Client: An arginine on a loop of bacterial mercuric reductase lies against the first helix of my 65-residue minibinder. What holds the proteins together there and nearby?
The target sequence is MRCPHLQSSCSVINVNKLYYARRTALAIVFSDPNIAMVGRRFSAIPESEAVIGEADFERQGRALAAGTNRGTLRIYGDKESGLLLGAEMCAPEGEHLAHLLALAVHQRLSVRDLLGMPFYHPVIEEGLRTALRDLAKQLPGKAISDLATCEGFGNSALD
The starting binder is DEEEEAAAFAFMMIILELMMKIAEADPPSEADLEELRRLIEEFYRRFPEHSGIRFWMNFDDDDQQ

Backbone model:
Amino acid sequence: MRCPHLQSSCSVINVNKLYYARRTALAIVFSDPNIAMVGRRFSAIPESEAVIGEADFERQGRALAAGTNRGTLRIYGDKESGLLLGAEMCAPEGEHLAHLLALAVHQRLSVRDLLGMPFYHPVIEEGLRTALRDLAKQLPGKAISDLATCEGFGNSALD
Amino acid sequence: DEEEEAAAFAFMMIILELMMKIAEADPPSEADLEELRRLIEEFYRRFPEHSGIRFWMNFDDDDQQ
Repeated sequence: MRCPHLQSSCSVINVNKLYYARRTALAIVFSDPNIAMVGRRFSAIPESEAVIGEADFERQGRALAAGTNRGTLRIYGDKESGLLLGAEMCAPEGEHLAHLLALAVHQRLSVRDLLGMPFYHPVIEEGLRTALRDLAKQLPGKAISDLATCEGFGNSALD
Repeated sequence: DEEEEAAAFAFMMIILELMMKIAEADPPSEADLEELRRLIEEFYRRFPEHSGIRFWMNFDDDDQQ
């Protein structure tokens, strides 16, 4: 096992084969709380292309003034398709959430796909669901405004 | 103390933003890679109490095995 400094840990065979698959960008600062970014940076996304969902994991009994990012998650979804484009977070153990979201971006999942996941409670996954719902309300089409977040994909034509 | 923590956090955010720029690039520029090394070294110099904090990102180039 190695202590990563600035090294890439993507050593799959695809890297050795002319980089046919582009890896999802993931960067982590192993501070307390963790700080992480996944996919596309907010600063690199034209505002006309994306919508932002947000959640605050903590009211923070402790405000470190500098960030106000303690316990925060922001996710970016494509305005038209709802595809997950990226995320930024500051949270305890946020590295695992970032890793989950890196897989989601890599698999080209949408925000709606992610809302179909089971969410158990500890706080991190509740915050993720909150940010996803916040983003989904801003997507066009049959928003999730009705039955909470469920589409009637059960396909009962008439109920 | 809180001011020191706020300064360290701001520095980590600057480093993280550059890490993501590098990870998104195809390919990353040599100048950005050199700047990242410089910033991380400066961070540890300015905040020795945080010398245990590690920075990680993925990018194209290898350093496998």

Consultant: Everything I say about structures and outcomes comes from computed predictions, not measurements. That arginine, the target's Arg41, forms salt bridges with the binder's Glu17 and Glu24. The same helix covers a nonpolar patch including the target's Ala27, Val29, Ile35 and Met37. Alongside, the binder's strand and flanking residues make backbone hydrogen bonds to the target's Leu26, Ile28 and Phe30. I compare each mutant with the baseline, the best design so far.

Client: What does changing the binder's Asp61 to Met do? It sits in the tail, with no steady target contact.

Consultant: The modelled interaction stays about as strong, so Asp61 remains. Methionine finds no lasting partner either, although the pose shifts and the binder's Met20 picks up the target's Gly39.

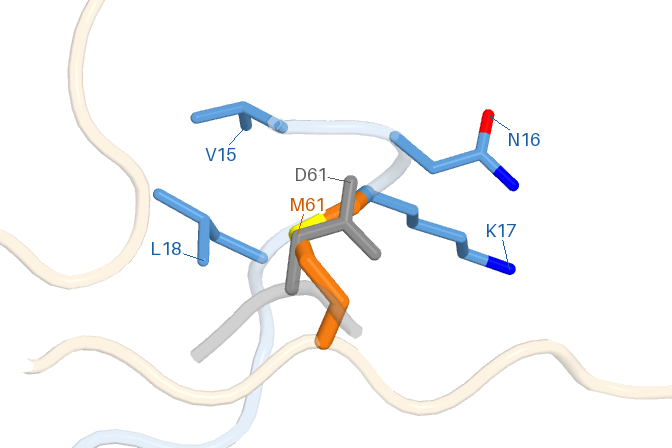
Asp61 to Met near the target's Val15, Asn16, Lys17 and Leu18, with the old binder overlaid on the new pose, the old side chain gray, the new orange and target residues blue. Only one of the repeated predictions is pictured each time, with dashes for its possible hydrogen bonds; a bond that most other predictions lack is treated as absent in the text.

Client: And Ile53 to Val, in the loop before the binder's strand? Isoleucine rests against the target's Ser31.

Consultant: This mutant is expected to be a stronger binder and becomes the baseline. Valine keeps the Ser31 contact, and the binder settles differently, bringing its Phe9 against the target's Ser31 and Pro33. Removing one carbon may let the helix sit closer to that target loop.

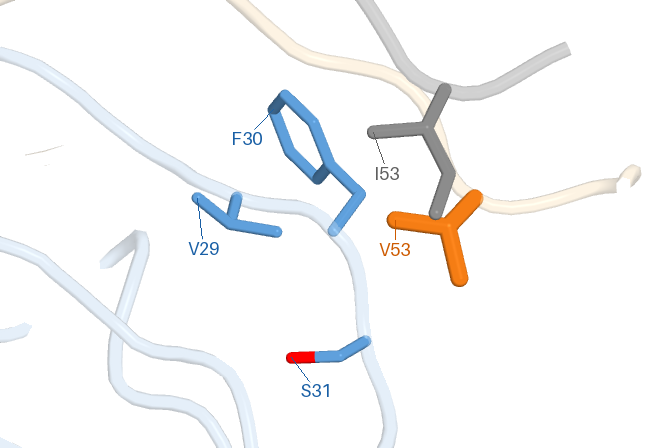
Ile53 to Val, with the target's Val29, Phe30 and Ser31.

Client: In the binder's first helix, Met13 touches the target's Ile35. What about Met13 to Phe?

Consultant: The prediction is about level, and methionine stays. In a shifted pose, the ring lies on the target's Met37 instead, while the binder's Glu17 stops packing against the target's Arg41. One nonpolar contact seems to stand in for another.

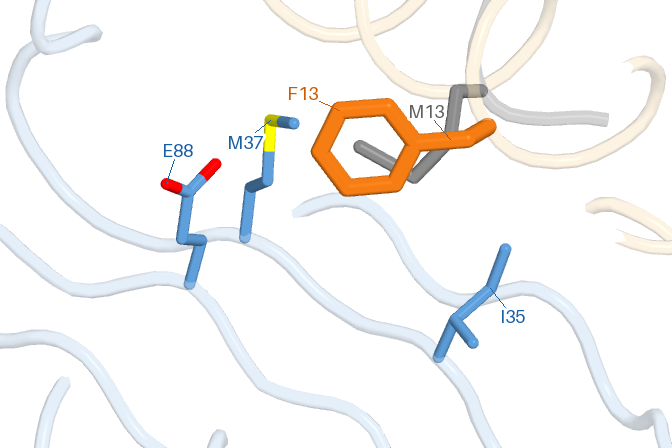
Met13 to Phe, with the target's Ile35, Met37 and Glu88.

Client: Suppose the binder's strand takes Met57 to Gly, removing a side chain that meets the target's Ala27.

Consultant: By the model, it is about as likely to bind, so the baseline stands. The pose moves, and glycine only grazes the target's Leu26 and Ala27. Methionine apparently adds little here, perhaps because the binder's Met19 and Met20 also cover Ala27.

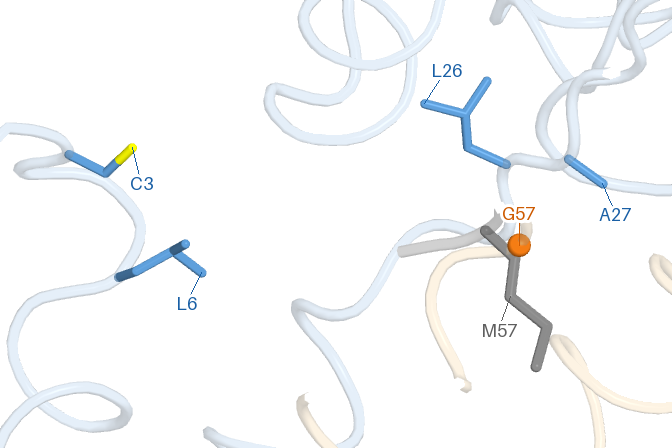
Met57 to Gly, with the target's Cys3, Leu6, Leu26 and Ala27.

Client: Back at the binder's contact with the target's Ile35, how does Met13 to Leu fare?

Consultant: It comes out behind in the prediction and is dropped. Leucine hardly reaches Ile35, and as the pose changes, the binder's Phe9 loses the target's Ser31 and Pro33. Methionine and phenylalanine both extend farther than leucine, so reach may matter as well as nonpolar character.

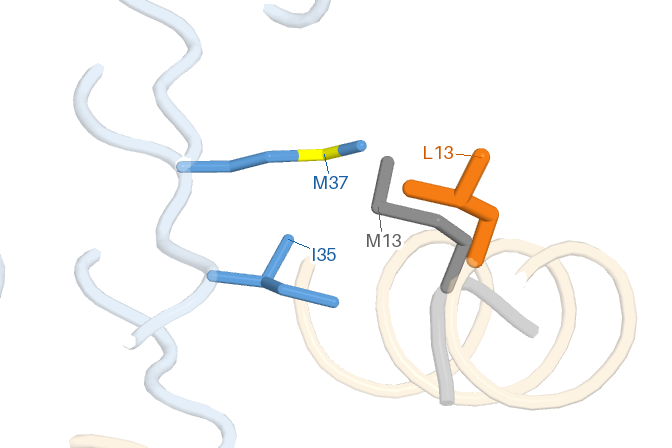
Met13 to Leu, with the target's Ile35 and Met37.

Client: What about Met19 to Leu, farther along that helix? This methionine lies on the target's Ala27.

Consultant: The modelled interaction gets weaker, so Met19 stays. Leucine still touches Ala27, in a shifted pose, and the contacts do not explain the loss. Possibly a flexible, unbranched chain fits this spot more easily.

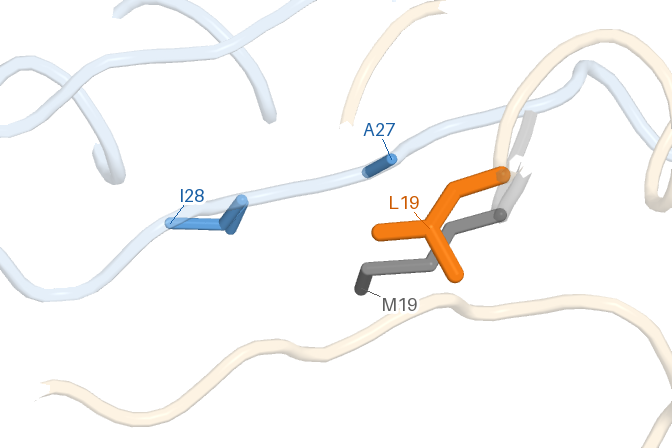
Met19 to Leu, with the target's Ala27 and Ile28.

Client: Ile22, in the same helix, has no consistent contact with the target. What happens with Ile22 to Tyr?

Consultant: Predicted binding hardly changes, and isoleucine is retained. The binder repositions, but the larger ring finds no steady partner, so the extra bulk appears to go unused.

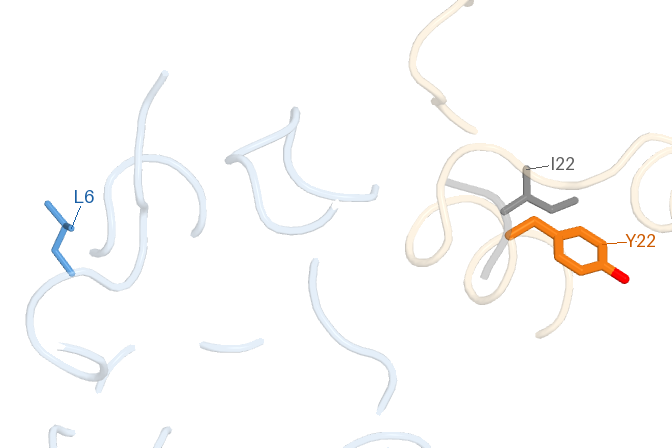
Ile22 to Tyr, with the target's Leu6.

Client: On the binder's strand, Trp56 covers the target's Leu26 and Ile28 and makes a backbone hydrogen bond with Ile28. How about Trp56 to Ile?

Consultant: That is expected to be a much weaker binder, and Trp56 stays. The backbone bond survives, but the pose shifts and isoleucine meets the target's Phe30 instead of packing against Leu26 and Ile28. The broad indole ring probably spans those side chains in a way a compact one cannot.

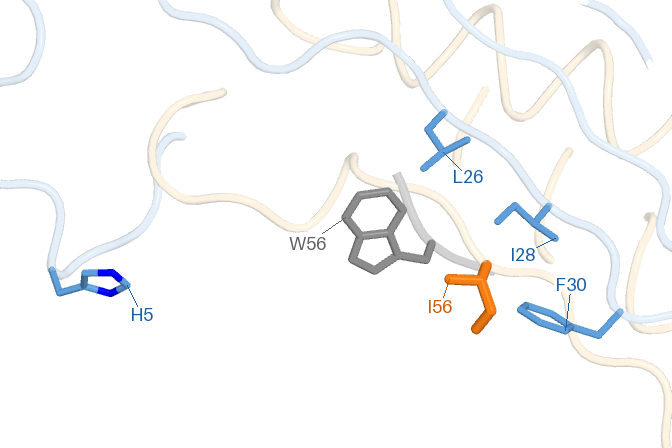
Trp56 to Ile, with the target's His5, Leu26, Ile28 and Phe30.

Client: Does Asp63 to Lys matter? It reverses a charge in the binder's tail, where aspartate has no stable target contact.

Consultant: It comes out roughly even in the prediction and is not kept. Lysine is also unpartnered, which may be why the charge matters little. The pose moves, and the binder's Glu17 loses its packing against the target's Arg41.

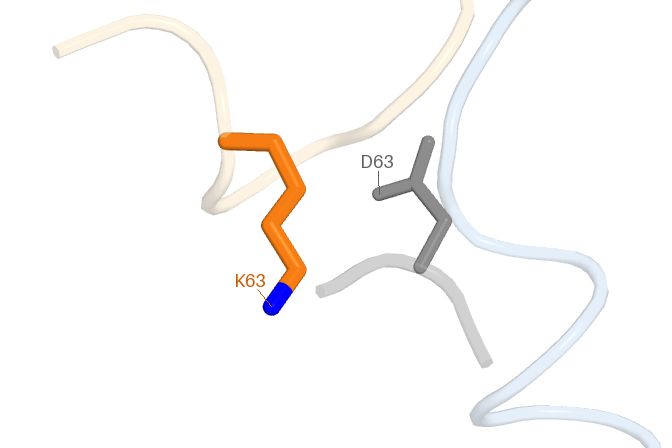
Asp63 to Lys, with the old binder overlaid on the new pose and no target residue near enough to draw.

Client: Leu16 sits midway along the binder's first helix, touching the target's Ala27, Ile28, Val29, Ile35, Ala36 and Met37. What does Leu16 to Ala give?

Consultant: The modelled interaction gets stronger, and this becomes the baseline, carrying Val53 with it. Alanine touches only Met37, but in the new pose the binder's Met13 also reaches Met37 and its Phe9 reaches the target's Cys90. The binder's Arg54 gives up packing on the target's Phe30. Leucine may have been propping the helix away from the surface, so a residue with many contacts is not necessarily a good fit.

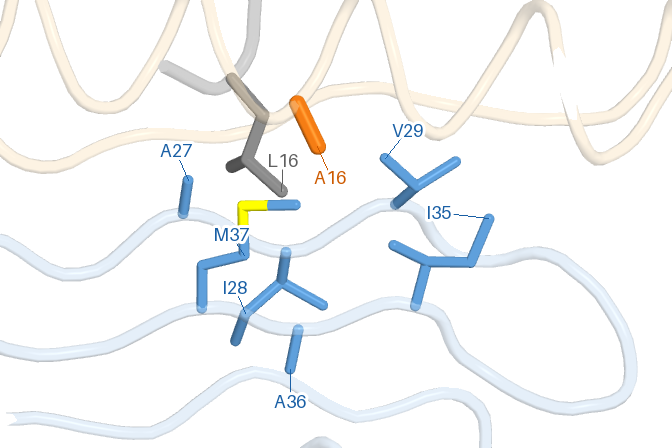
Leu16 to Ala, with the target's Ala27, Ile28, Val29, Ile35, Ala36 and Met37.

Client: On that baseline, what about Trp56 to Glu? The binder's tryptophan still lies across the target's Leu26 and Ile28, with its backbone bonded to Ile28.

Consultant: By the model, this mutant is less likely to bind, so it is set aside. Glutamate keeps the backbone bond and touches the target's Phe30, as the binder's Arg54 does again. Like isoleucine, it loses the packing on Leu26 and Ile28, which suggests the shared problem is the missing ring rather than charge alone.

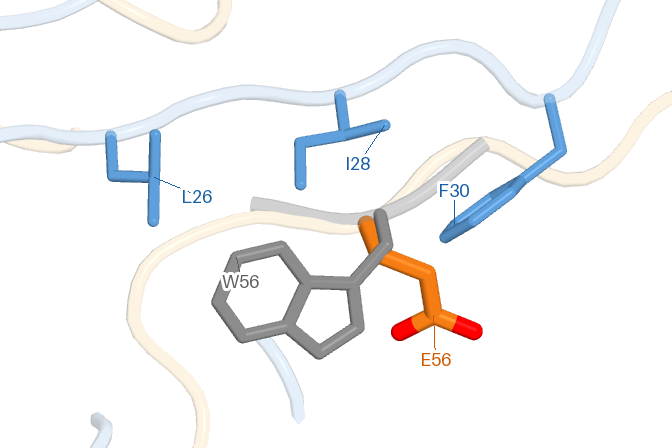
Trp56 to Glu, with the target's Leu26, Ile28 and Phe30.

Client: The binder's Met13 now touches both Ile35 and Met37 on the target. How does Met13 to Phe do in this setting?

Consultant: The prediction again shows no real difference, and Met13 remains. The ring keeps those contacts and adds the target's Cys90, while the binder's Arg54 regains packing on the target's Phe30. Methionine may already fill this patch adequately.

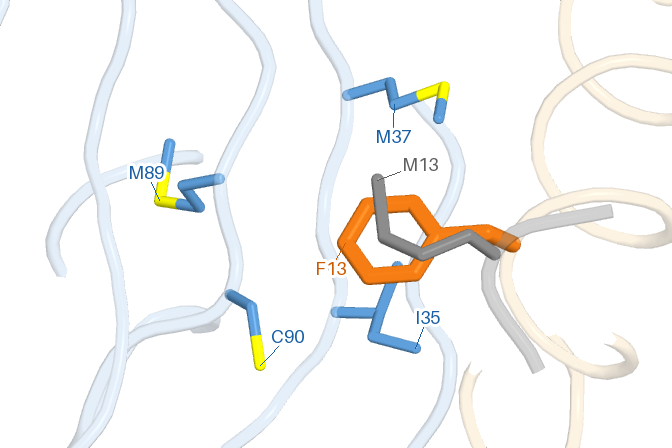
Met13 to Phe, with the target's Ile35, Met37, Met89 and Cys90.

Client: In the binder's first helix, Lys21 lies alongside the target's Arg41. What follows from Lys21 to Leu?

Consultant: It is expected to bind about as well, so lysine stays. Leucine also leans on Arg41 and removes a positive charge beside it. However, the pose shifts, the binder's Glu24 loses its hydrogen bond to the Arg41 backbone, and its Asn58 stops packing on the target's Leu26. Any benefit may be offset by those losses.

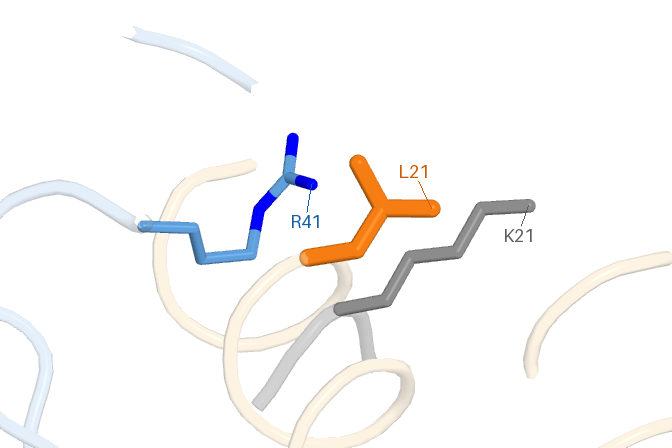
Lys21 to Leu, with the target's Arg41.

Client: And Asp62 to Gln? That aspartate in the binder's tail makes no lasting target contact.

Consultant: Neither version leads in the prediction, so the baseline holds. Glutamine stays unengaged too, although the pose changes and the binder's Arg54 packs against the target's Phe30. This charge seems dispensable.

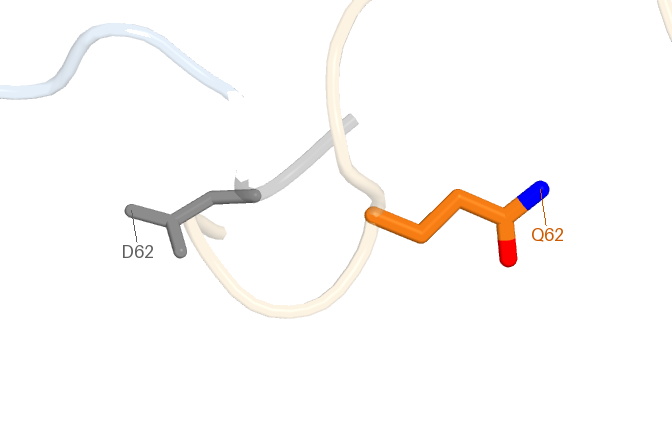
Asp62 to Gln, with the old binder overlaid on the new pose and no target residue within drawing range.

Client: Phe55, on the binder's strand, rests on the target's Val29. What is the effect of Phe55 to Asn?

Consultant: The mutant falls far behind in the prediction and is discarded. The model cannot place it on the target with confidence, so I cannot describe new contacts. A small polar amide is probably a poor cover for Val29, and the ring may also help hold the binder's strand against its helix.

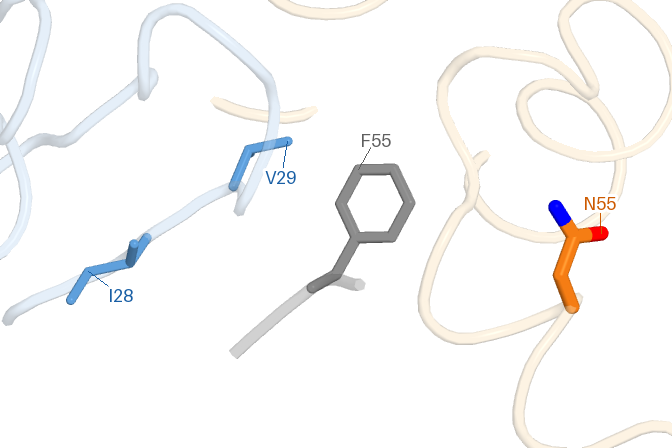
Phe55 to Asn, with the mutant overlaid on the baseline's pose beside the target's Ile28 and Val29.

Client: What about Glu2 to Arg, at the start of the binder's first helix, where glutamate has no regular target partner?

Consultant: The modelled interaction is essentially unchanged, and Glu2 is kept. Arginine forms no steady contact either, so this position probably lies outside the working interface.

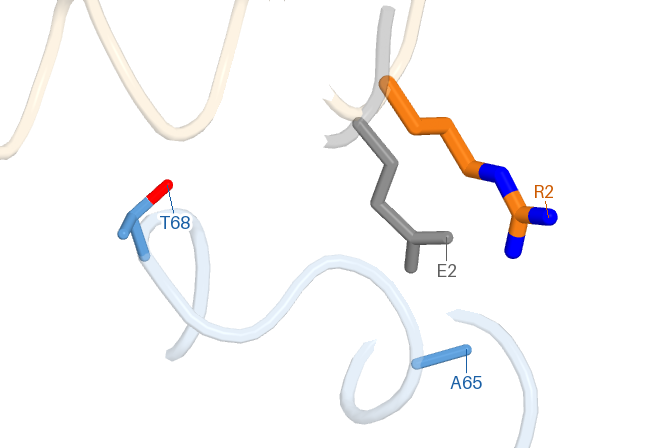
Glu2 to Arg, with the target's Ala65 and Thr68.

Client: Just past the binder's strand, Phe59 brushes the target's Arg23. How does Phe59 to Asp turn out?

Consultant: It is about equally likely to bind, by the model, and is not adopted. An acid near arginine could form a salt bridge, but this one makes no steady contact. The binder's Asp60 already pairs with Arg23 in the baseline, and the ring's light touch apparently matters little.

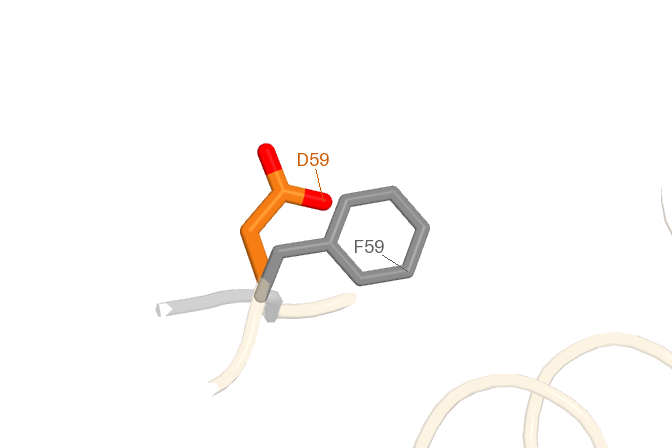
Phe59 to Asp, with the old binder overlaid on the new pose and no target residue close enough to show.

Client: Which design is best overall?

Consultant: The one combining Ile53 to Val with Leu16 to Ala. It is expected to be a much stronger binder than the start, and its interface is modelled with confidence.
Its sequence is DEEEEAAAFAFMMIIAELMMKIAEADPPSEADLEELRRLIEEFYRRFPEHSGVRFWMNFDDDDQQ

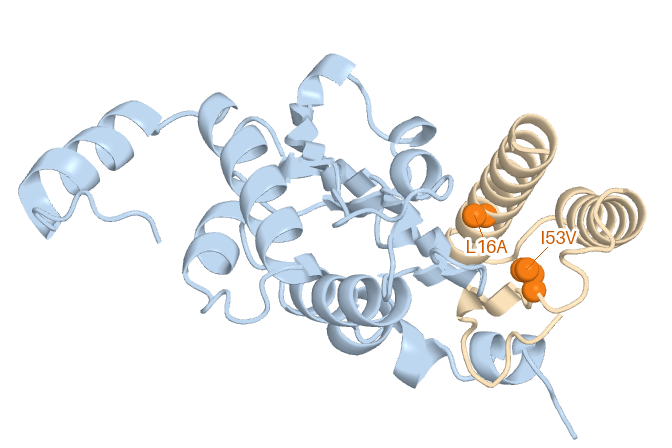
The whole final complex, with the target pale blue, the binder pale orange and the substituted side chains as orange spheres.

Client: So what does this target want from a binder?

Consultant: The predictions favor a strand hydrogen-bonded along the target's backbone, with large aromatic side chains: the binder's Phe55 on the target's Val29, and its Trp56 across Leu26 and Ile28. Beside it, they favor a close-fitting nonpolar helix, with a small alanine at binder position 16, methionine at 19, and methionine or phenylalanine at 13 to reach the target's Ile35 and Met37. In the binder's loop, valine suits position 53 against the target's Ser31.

The binder's Phe9, Met12 and Met20 add nonpolar packing, Asn58 bonds to the target's backbone, and Glu17, Glu24 and Asp60 pair with the target's Arg41 and Arg23, though no substitution tests these positions. The tail substitutions make little predicted difference. What the predictions disfavor is leucine at binder positions 13, 16 or 19, and giving up the ring at 55 or 56.